# Designing a binder for the Priestia DUF1433 protein, mutation by mutation

Target, a DUF1433 domain-containing protein from Priestia: MSDQELAEQHGKKMKPAIKKLLKEQDINHFITSIHFEDDIYINPMGHIIVDGYVNNDPKYSFSADLLMTSKEVGSLSTSPELSEKFIDKDEEARLLKEAEEEDKQNSGK

Starting binder, 71 residues: MKRLQIRFDGQLITRRPDYPPVRVEGKDGPVEISPADFEVVSEDGDRAVARFKRRTAASSRFDVAIIELVD

Predicted complex (target, then binder):
Amino acid sequence: MSDQELAEQHGKKMKPAIKKLLKEQDINHFITSIHFEDDIYINPMGHIIVDGYVNNDPKYSFSADLLMTSKEVGSLSTSPELSEKFIDKDEEARLLKEAEEEDKQNSGK
Amino acid sequence: MKRLQIRFDGQLITRRPDYPPVRVEGKDGPVEISPADFEVVSEDGDRAVARFKRRTAASSRFDVAIIELVD
Repeated sequence: MSDQELAEQHGKKMKPAIKKLLKEQDINHFITSIHFEDDIYINPMGHIIVDGYVNNDPKYSFSADLLMTSKEVGSLSTSPELSEKFIDKDEEARLLKEAEEEDKQNSGK
Repeated sequence: MKRLQIRFDGQLITRRPDYPPVRVEGKDGPVEISPADFEVVSEDGDRAVARFKRRTAASSRFDVAIIELVD
């Protein structure tokens, strides 16, 4: 079986894990449907890539990075438009502010 | 399993902490993002905050908020 055929099998098998991760991030319940692109491919770094989009709108896109050797999604990126739906911006700002204050205290400025 | 979240060119990247470097498409072309690009600045139980190490070309384009997702 070719490397491409093995990658396609693994990518298809990993679709439920990708859906689970998307749903876990969907804190605002924005997602109503998930579509996976048919083209599962190996990128220049040798990782298996599964792309798709949500809500029948390609601007709400995602890309999952997978390895043949793992049953878990290694990395999931979401387009800026989709990412805005997943972020609790107040919590993110609070965490960054806490990090800045910790850094100042440790640096002795 | 815990994961790290990274902001890059508006994108949200949610990854395993020990995963190999990944290729991400940026505004100015593809960028390789690896665990070595960040430093942890605080930890609190199941969560950690990290930021890009200062003064790399890639780090000028990241807002970093790393929120661990608890299984």

Every structure here is computed, and every gain, loss or lack of change is a computational estimate, not a measurement.

## The Tyr19 loop and the strands around it

What happens if V22R, V41W and V49Q enter the starting binder together? Val22, on strand 3, rests against the target's Asp65. Val41, on strand 5, grazes the target's Glu102, and Val49, on strand 6, covers the target's Leu95. The trio is predicted to loosen the interaction severely, so the starting design remains the running best. The model no longer places the binder with any confidence, so there are no new contacts to read. Bulk may be part of the problem, since Arg22 and Trp41 are both much larger than valine.

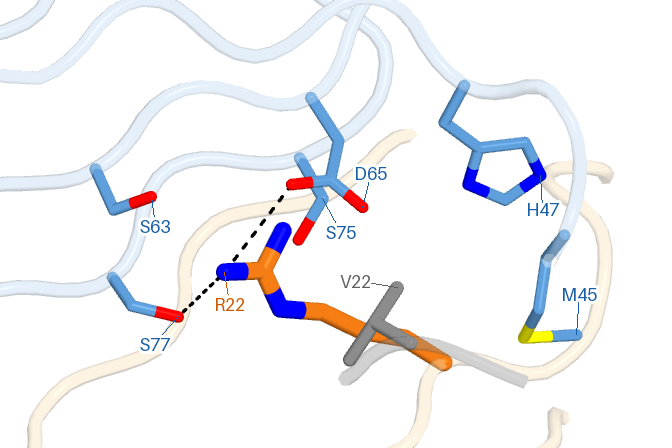
V22R, with the binder's old side chain in gray, the new one in orange, and the target's Met45, His47, Ser63, Asp65, Ser75 and Ser77 in blue. These views use one predicted model apiece and draw its polar contacts as dashes; the description keeps to bonds found in a majority of the models.

Can serine stand in at two places, through Y19S and R23S? Tyr19 sits in a loop. Its side chain hydrogen-bonds to the target's Asp65 and to the backbone of Asp65, Leu66 and Leu67, and it lies against Asp65, Leu67, Gly74 and Ser75. Arg23, on strand 3, covers the target's Pro44 and Met45. Much reduced binding is predicted, and the running best is unchanged. Ser19 now reaches only the target's Gly74, and Ser23 just brushes Met45, while the binder's Gln11 gains a hydrogen bond to the target's Ser77. Serine is probably too small to replace the tyrosine ring.

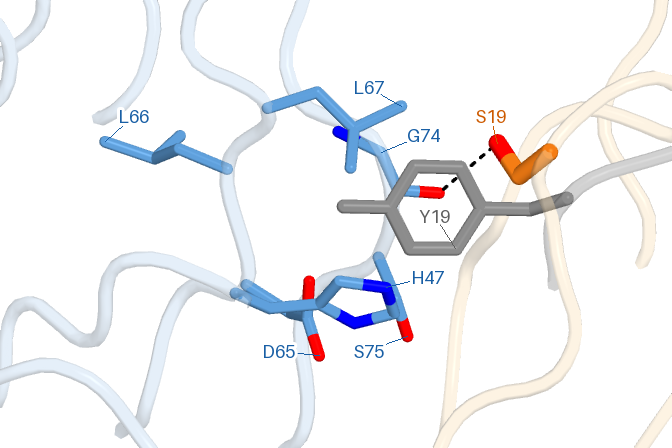
Y19S, beside the target's His47, Asp65, Leu66, Leu67, Gly74 and Ser75.

What if position 19 becomes greasy instead, with Y19L joined by R51Y and L69M? Tyr19 has the contacts just described. Arg51, on strand 6, forms a salt bridge with the target's Asp103, and Leu69, on strand 7, has no steady contact with the target. Would this make the binder better or worse? Far worse, by prediction, and it is not carried forward. The modelled placement is too uncertain to interpret. Two losses could contribute: the aromatic ring at 19 and the positive charge at 51.

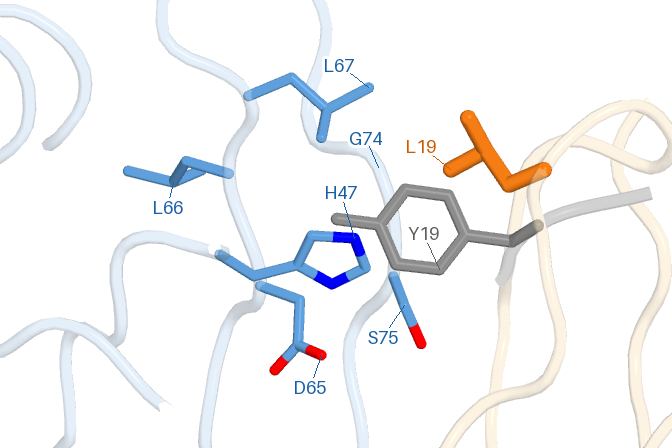
Y19L, beside the target's His47, Asp65, Leu66, Leu67, Gly74 and Ser75.

How does the binder take L12E, Y19M and A65L? Leu12, on strand 2, lays its side chain on the target's Phe86, while its backbone hydrogen-bonds to Thr78 and Ser83. Tyr19 is as before, and Ala65, on strand 7, has no steady contact. The modelled interaction loosens drastically, and the running best stands. Again no trustworthy placement emerges. A charged glutamate is likely a poor partner for the target's Phe86, though the three mutations cannot be separated.

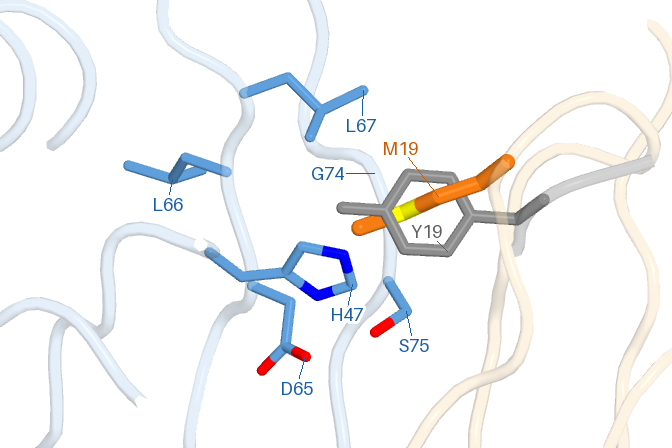
Y19M, beside the target's His47, Asp65, Leu66, Leu67, Gly74 and Ser75.

What does Y19L do in different company, alongside E32V? Tyr19 still has its full set of contacts, and Glu32, on strand 4, leans on the target's Met45. Sharply reduced binding is expected, so the variant is set aside. This time the contacts can be read. Val32 keeps Met45, but Leu19 keeps only the target's Leu67 and Gly74, and Gln11 again gains a hydrogen bond to Ser77. Losing the broad aromatic ring at 19 is a plausible cause.

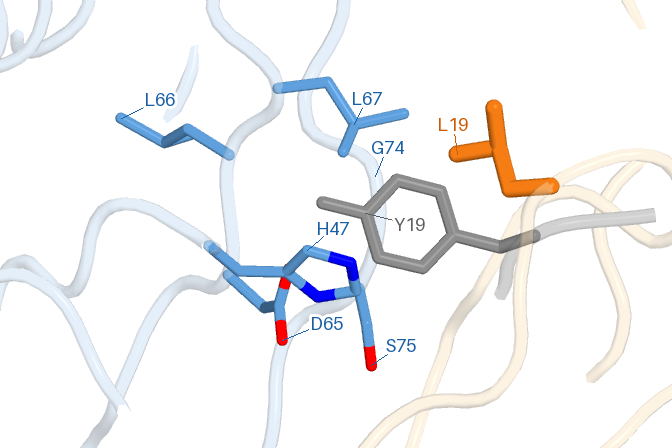
Y19L, beside the target's His47, Asp65, Leu66, Leu67, Gly74 and Ser75.

## The loop at position 16 and the second strand

Can the binder trade a charge for grease with R16L, made together with I66L? Arg16, in a loop, forms a salt bridge with the target's Glu72 and a backbone-to-backbone hydrogen bond with Gly74. Ile66, on strand 7, has no steady contact. Does the pair make the binder better or worse? Better, according to the prediction, and both mutations are carried forward in a new running best. Leu16 keeps the backbone bond and settles against the target's Gly74, while Leu66 still has no steady contact. The binder's Arg3 now forms a salt bridge with Glu72, which may make up for the charge lost at 16.

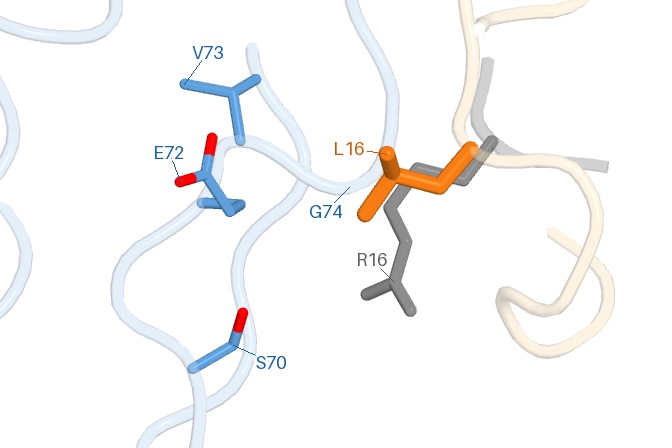
R16L, beside the target's Ser70, Glu72, Val73 and Gly74.

What do I13D and P21W do to this new running best? Ile13, on strand 2, lightly touches the target's Ser75, Leu76 and Ser77, and Pro21, in the loop, lightly touches Met45 and His47. The interaction is predicted to loosen greatly, and the mutations are dropped. No reliable placement is left to examine. Asp13 puts a charge where a greasy side chain was, and Trp21 adds bulk; either could be to blame.

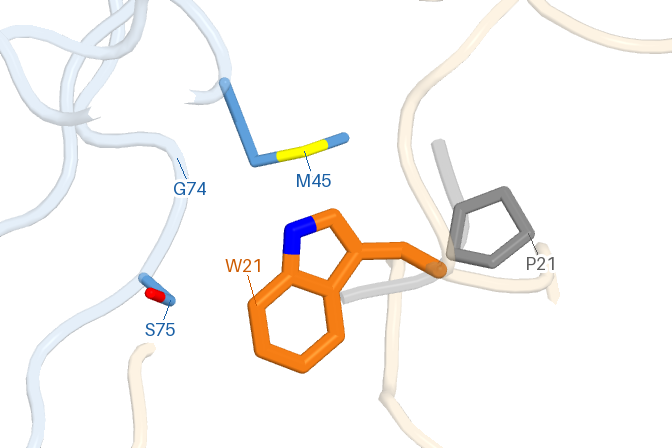
P21W, beside the target's Met45, Gly74 and Ser75.

Is there room for larger side chains through G10I and L12Y? Gly10, in a loop, skims the target's Pro80 and Ser83. Leu12 still covers Phe86 and makes its backbone hydrogen bonds to Thr78 and Ser83. The forecast is severely reduced binding, with the running best kept. The model finds no dependable placement. Both replacements are bigger than the originals, so crowding is a reasonable guess.

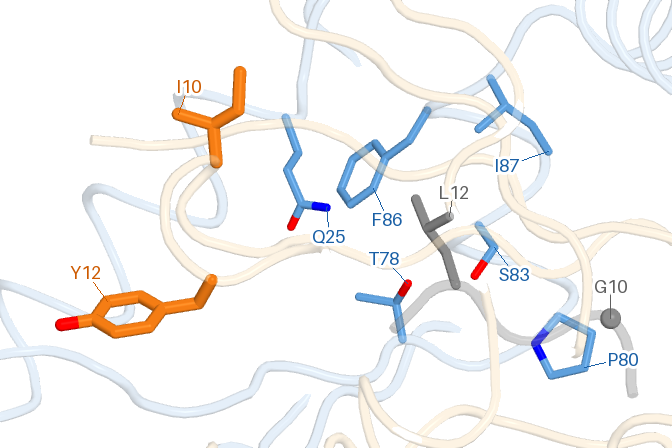
G10I and L12Y, laid onto the earlier design's pose, beside the target's Gln25, Thr78, Pro80, Ser83, Phe86 and Ile87.

What if R15D is combined with Y19F, which keeps the ring but removes its hydroxyl? Arg15, on strand 2, lies over the target's Ser75, and Tyr19 makes its usual contacts around Asp65. Better or worse? Much worse, the model suggests, and neither mutation is kept. The new contacts cannot be trusted. Asp15 replaces a positive charge with a negative one, perhaps unwelcome beside a target surface rich in acidic residues.

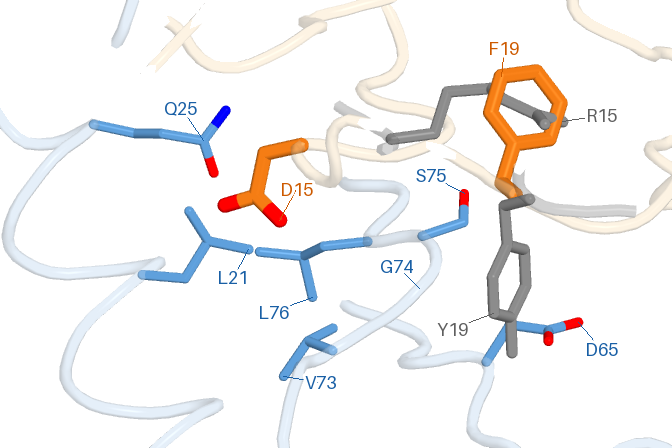
R15D and Y19F, laid onto the earlier design's pose, beside the target's Leu21, Gln25, Asp65, Val73, Gly74, Ser75 and Leu76.

Does a gentler change at 15 fare differently, when R15K comes with V22W? Arg15 still covers the target's Ser75, and Val22 now rests against both Asp65 and Ser75. The pair is predicted to weaken the interaction heavily, and the running best does not move. Its placement is too doubtful to describe. Lysine keeps the positive charge, so the bulk of Trp22 is the likelier suspect, though not a proven one.

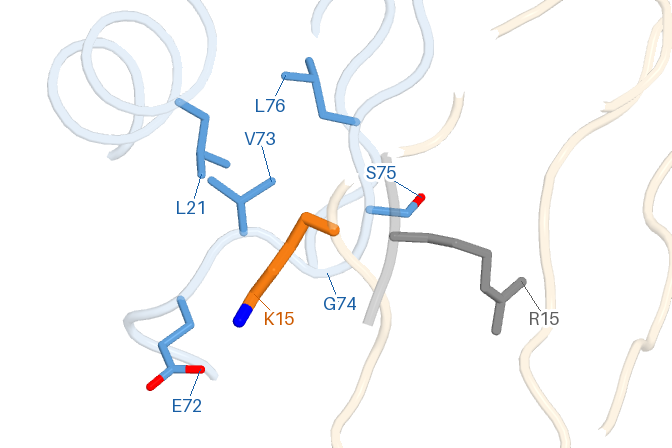
R15K, beside the target's Leu21, Glu72, Val73, Gly74, Ser75 and Leu76.

## The loop at position 64 and the binder's outer strands

What do Q11N, G26T and V64Y bring? Gln11, on strand 2, covers the target's Pro80. Gly26, in a loop, has no steady contact, and Val64, in another loop, sits on the target's Leu96. Enhanced binding is predicted, and all three are carried forward in a new running best. Tyr64 lies against the target's Glu100 and hydrogen-bonds to Asp103. Asn11 makes only light contacts, and Thr26 makes none that last. Elsewhere, Arg47 gains Leu95 and Val49 gains Leu96, while Arg23 loses Met45 and Arg51 loses some of its contact with Asp103. The longer reach of Tyr64 may help, but the trio shares the credit.

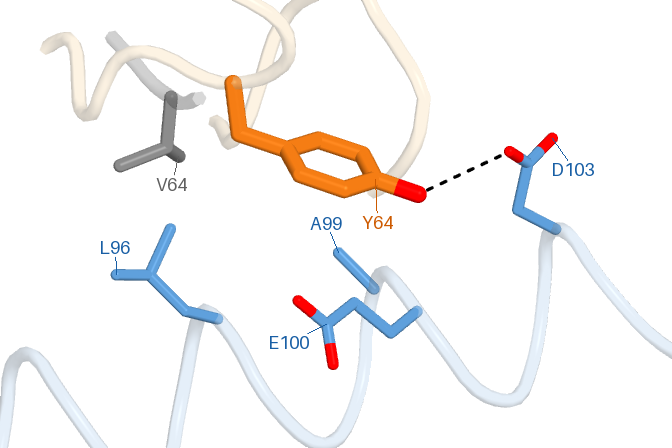
V64Y, with the old binder laid onto the new pose, beside the target's Leu96, Ala99, Glu100 and Asp103.

How do R3K, L12S and R23E behave together? Arg3, on strand 1, covers the target's Leu21, pairs with Glu72 and hydrogen-bonds to the backbone of Val73. Leu12 covers Phe86, and Arg23 touches Pro44. Is the binder better or worse for it? Far worse, on the computed evidence, and the running best holds. No firm placement results. Ser12 is small and polar, probably a weak match for the target's Phe86.

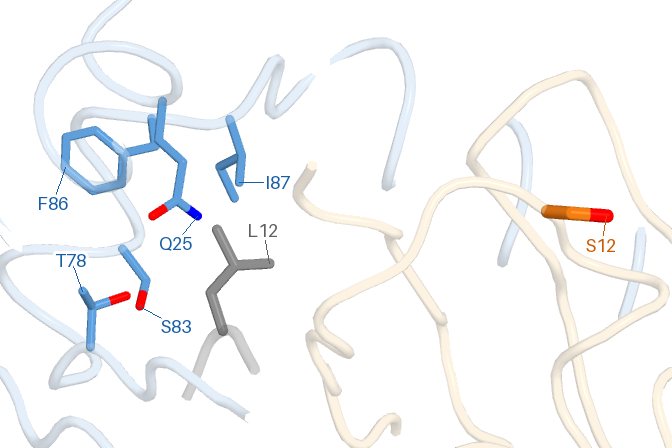
L12S, laid onto the earlier design's pose, beside the target's Gln25, Thr78, Ser83, Phe86 and Ile87.

What if I13M, R15K and Y19L are made at once? Ile13 brushes the target's Ser75, Leu76 and Ser77, Arg15 covers Ser75, and Tyr19 holds its cluster around Asp65. The predicted interaction loosens markedly, and nothing is carried forward. Met13 still brushes Leu76 and Ser77, and Lys15 still covers Ser75, but Leu19 keeps only Gly74. Contacts from Arg3 to Leu21, Leu16 to Gly74 and Pro20 to Leu67 also go. The missing ring at 19 is again a likely contributor.

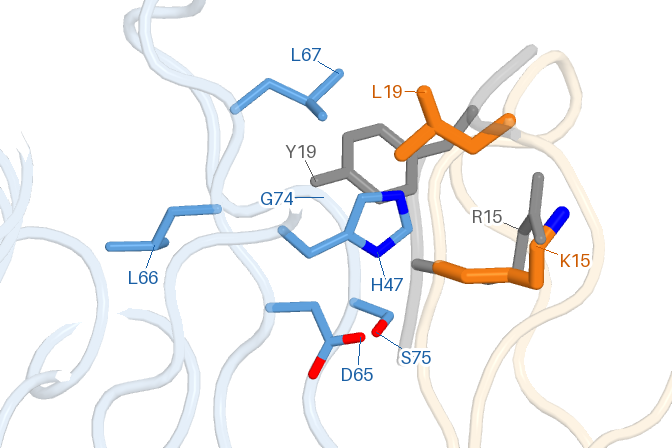
Y19L and R15K, beside the target's His47, Asp65, Leu66, Leu67, Gly74 and Ser75.

What follows from R7F, V22T and Y64N? Arg7, on strand 1, forms a salt bridge with the target's Glu92 and also touches Ile87. Val22 rests on Asp65 and Ser75, and Tyr64 on Glu100, with its hydrogen bond to Asp103. Strongly reduced binding is predicted, and the running best stays. Phe7 keeps Ile87, Thr22 keeps Asp65, and Asn64 only skims Asp103. The binder's Arg61 newly pairs with Glu84 and Glu92, and Phe62 touches Glu92, but Arg47 and Val49 lose their contacts with Leu95, Leu96 and Ala99. Asn64 is perhaps too short to replace tyrosine.

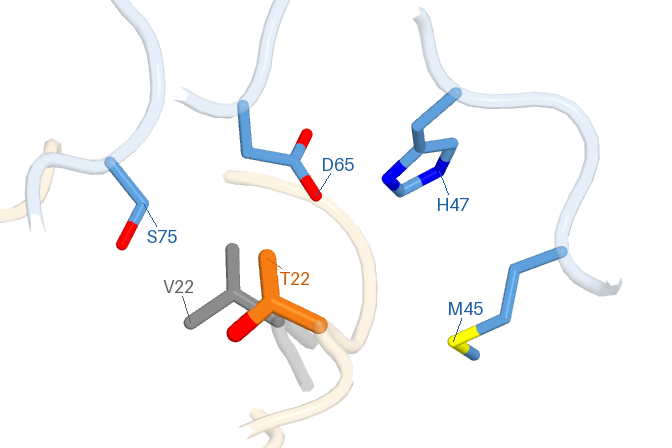
V22T, beside the target's Met45, His47, Asp65 and Ser75.

Can the near edge of the sheet be rebuilt with Q5F, D9Y and G10S? All three residues touch the target only lightly: Gln5 at Gln25, Asp9 at Pro80, and Gly10 at Ser79, Pro80 and Ser83. Better or worse? Far worse, as modelled, and the mutations are discarded. The placement is unreliable, and the slight original contacts do not explain so large a drop.

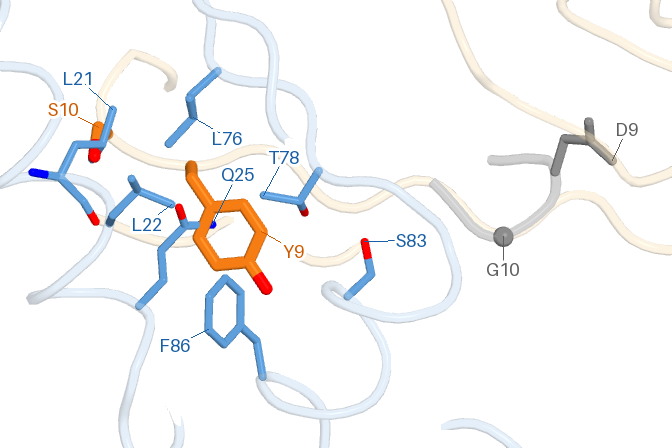
D9Y and G10S, laid onto the earlier design's pose, beside the target's Leu21, Leu22, Gln25, Leu76, Thr78, Ser83 and Phe86.

## Strand 3 and the Tyr19 loop

What do V22T and V24L change on strand 3? Val22 rests on the target's Asp65 and Ser75, and Val24 grazes Ser77. Nothing notable is predicted; the interaction holds at about the same level, and the running best is retained. Thr22 keeps Asp65 but loses Ser75, and Leu24 has no steady contact. Threonine is close to valine in size, which may be why position 22 tolerates it here.

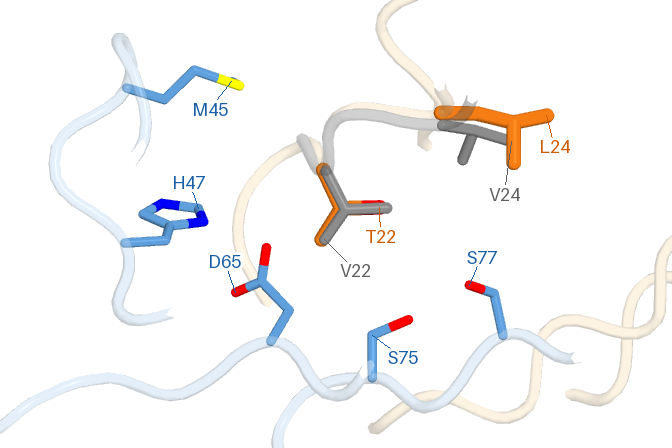
V22T and V24L, beside the target's Met45, His47, Asp65, Ser75 and Ser77.

Do the two tyrosine hydroxyls matter, if Y19F and Y64F remove both? Tyr19 hydrogen-bonds around the target's Asp65, Leu66 and Leu67, and Tyr64 hydrogen-bonds to Asp103. Binding is predicted to be essentially unaltered, so the running best is kept. Phe19 lies against the target's His47, Asp65, Leu67, Gly74 and Ser75, and Phe64 stays on Glu100. Pro20, Val22 and Arg23 each lose a contact. The aromatic rings probably matter more than the hydroxyls, though opposing effects could be cancelling out.

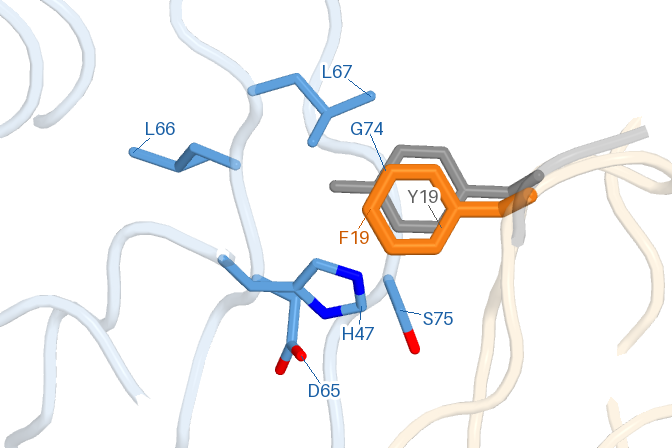
Y19F, beside the target's His47, Asp65, Leu66, Leu67, Gly74 and Ser75.

Can a polar side chain without a ring serve at 19, with Y19Q beside D44E? Tyr19 makes its full set of contacts, while Asp44, on strand 5, has no steady one. Better or worse? Worse, by prediction, though not drastically, and the running best remains. Gln19 hydrogen-bonds to the target's Asp65 and touches Gly74. Glu44 pairs with Arg94 and reaches Leu95, but sits near the like-charged Glu91 and Glu98. Leu66 gains Glu92, and Val22 loses Asp65. The absent ring at 19 fits the decline.

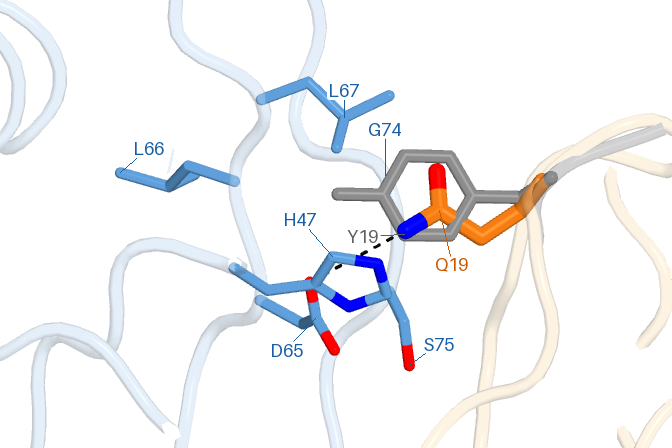
Y19Q, beside the target's His47, Asp65, Leu66, Leu67, Gly74 and Ser75.

The overall best is therefore the starting design plus R16L, I66L, Q11N, G26T and V64Y, predicted to be far better than the start.

Final binder: MKRLQIRFDGNLITRLPDYPPVRVETKDGPVEISPADFEVVSEDGDRAVARFKRRTAASSRFDYALIELVD

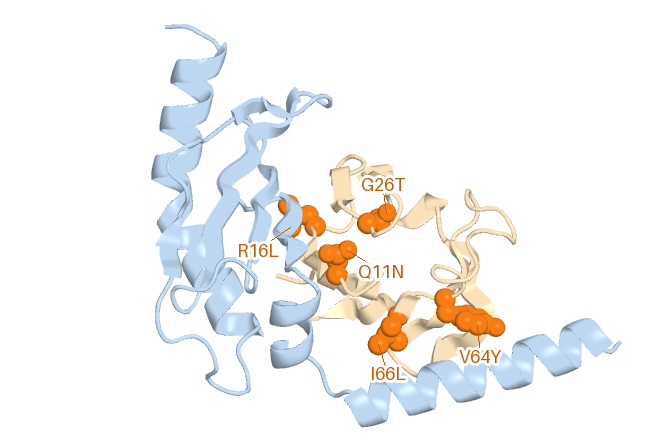
The whole final complex, with the target in pale blue, the binder in pale orange, and the side chains that differ from the start as orange spheres.

## What this target wants from a binder

The predictions favor an aromatic side chain at position 19, set against the target's Asp65, Leu67, Gly74 and Ser75. Serine, leucine, methionine and glutamine all coincide with losses there. Phenylalanine holds level in one pairing but falls with R15D in another.

They favor leucine at 12, facing the target's Phe86; glutamate, tyrosine and serine each appear in much weaker variants. At 22, a small side chain such as valine looks safest. Threonine holds level in one pair, while arginine and tryptophan appear only in large losses. At 64, an aromatic residue near Glu100 looks useful.

Arginines suit the acidic patches: Arg3 by Glu72, Arg7 by Glu92, Arg47 by Glu91 and Arg51 by Asp103. Leucine at 16 seems acceptable while Arg3 covers Glu72.

It seems wise to avoid negative charge at 12, 13 and 15, and added side chains at Gly10. These mutations always came in company, so each lesson is a lead to test singly, not a rule.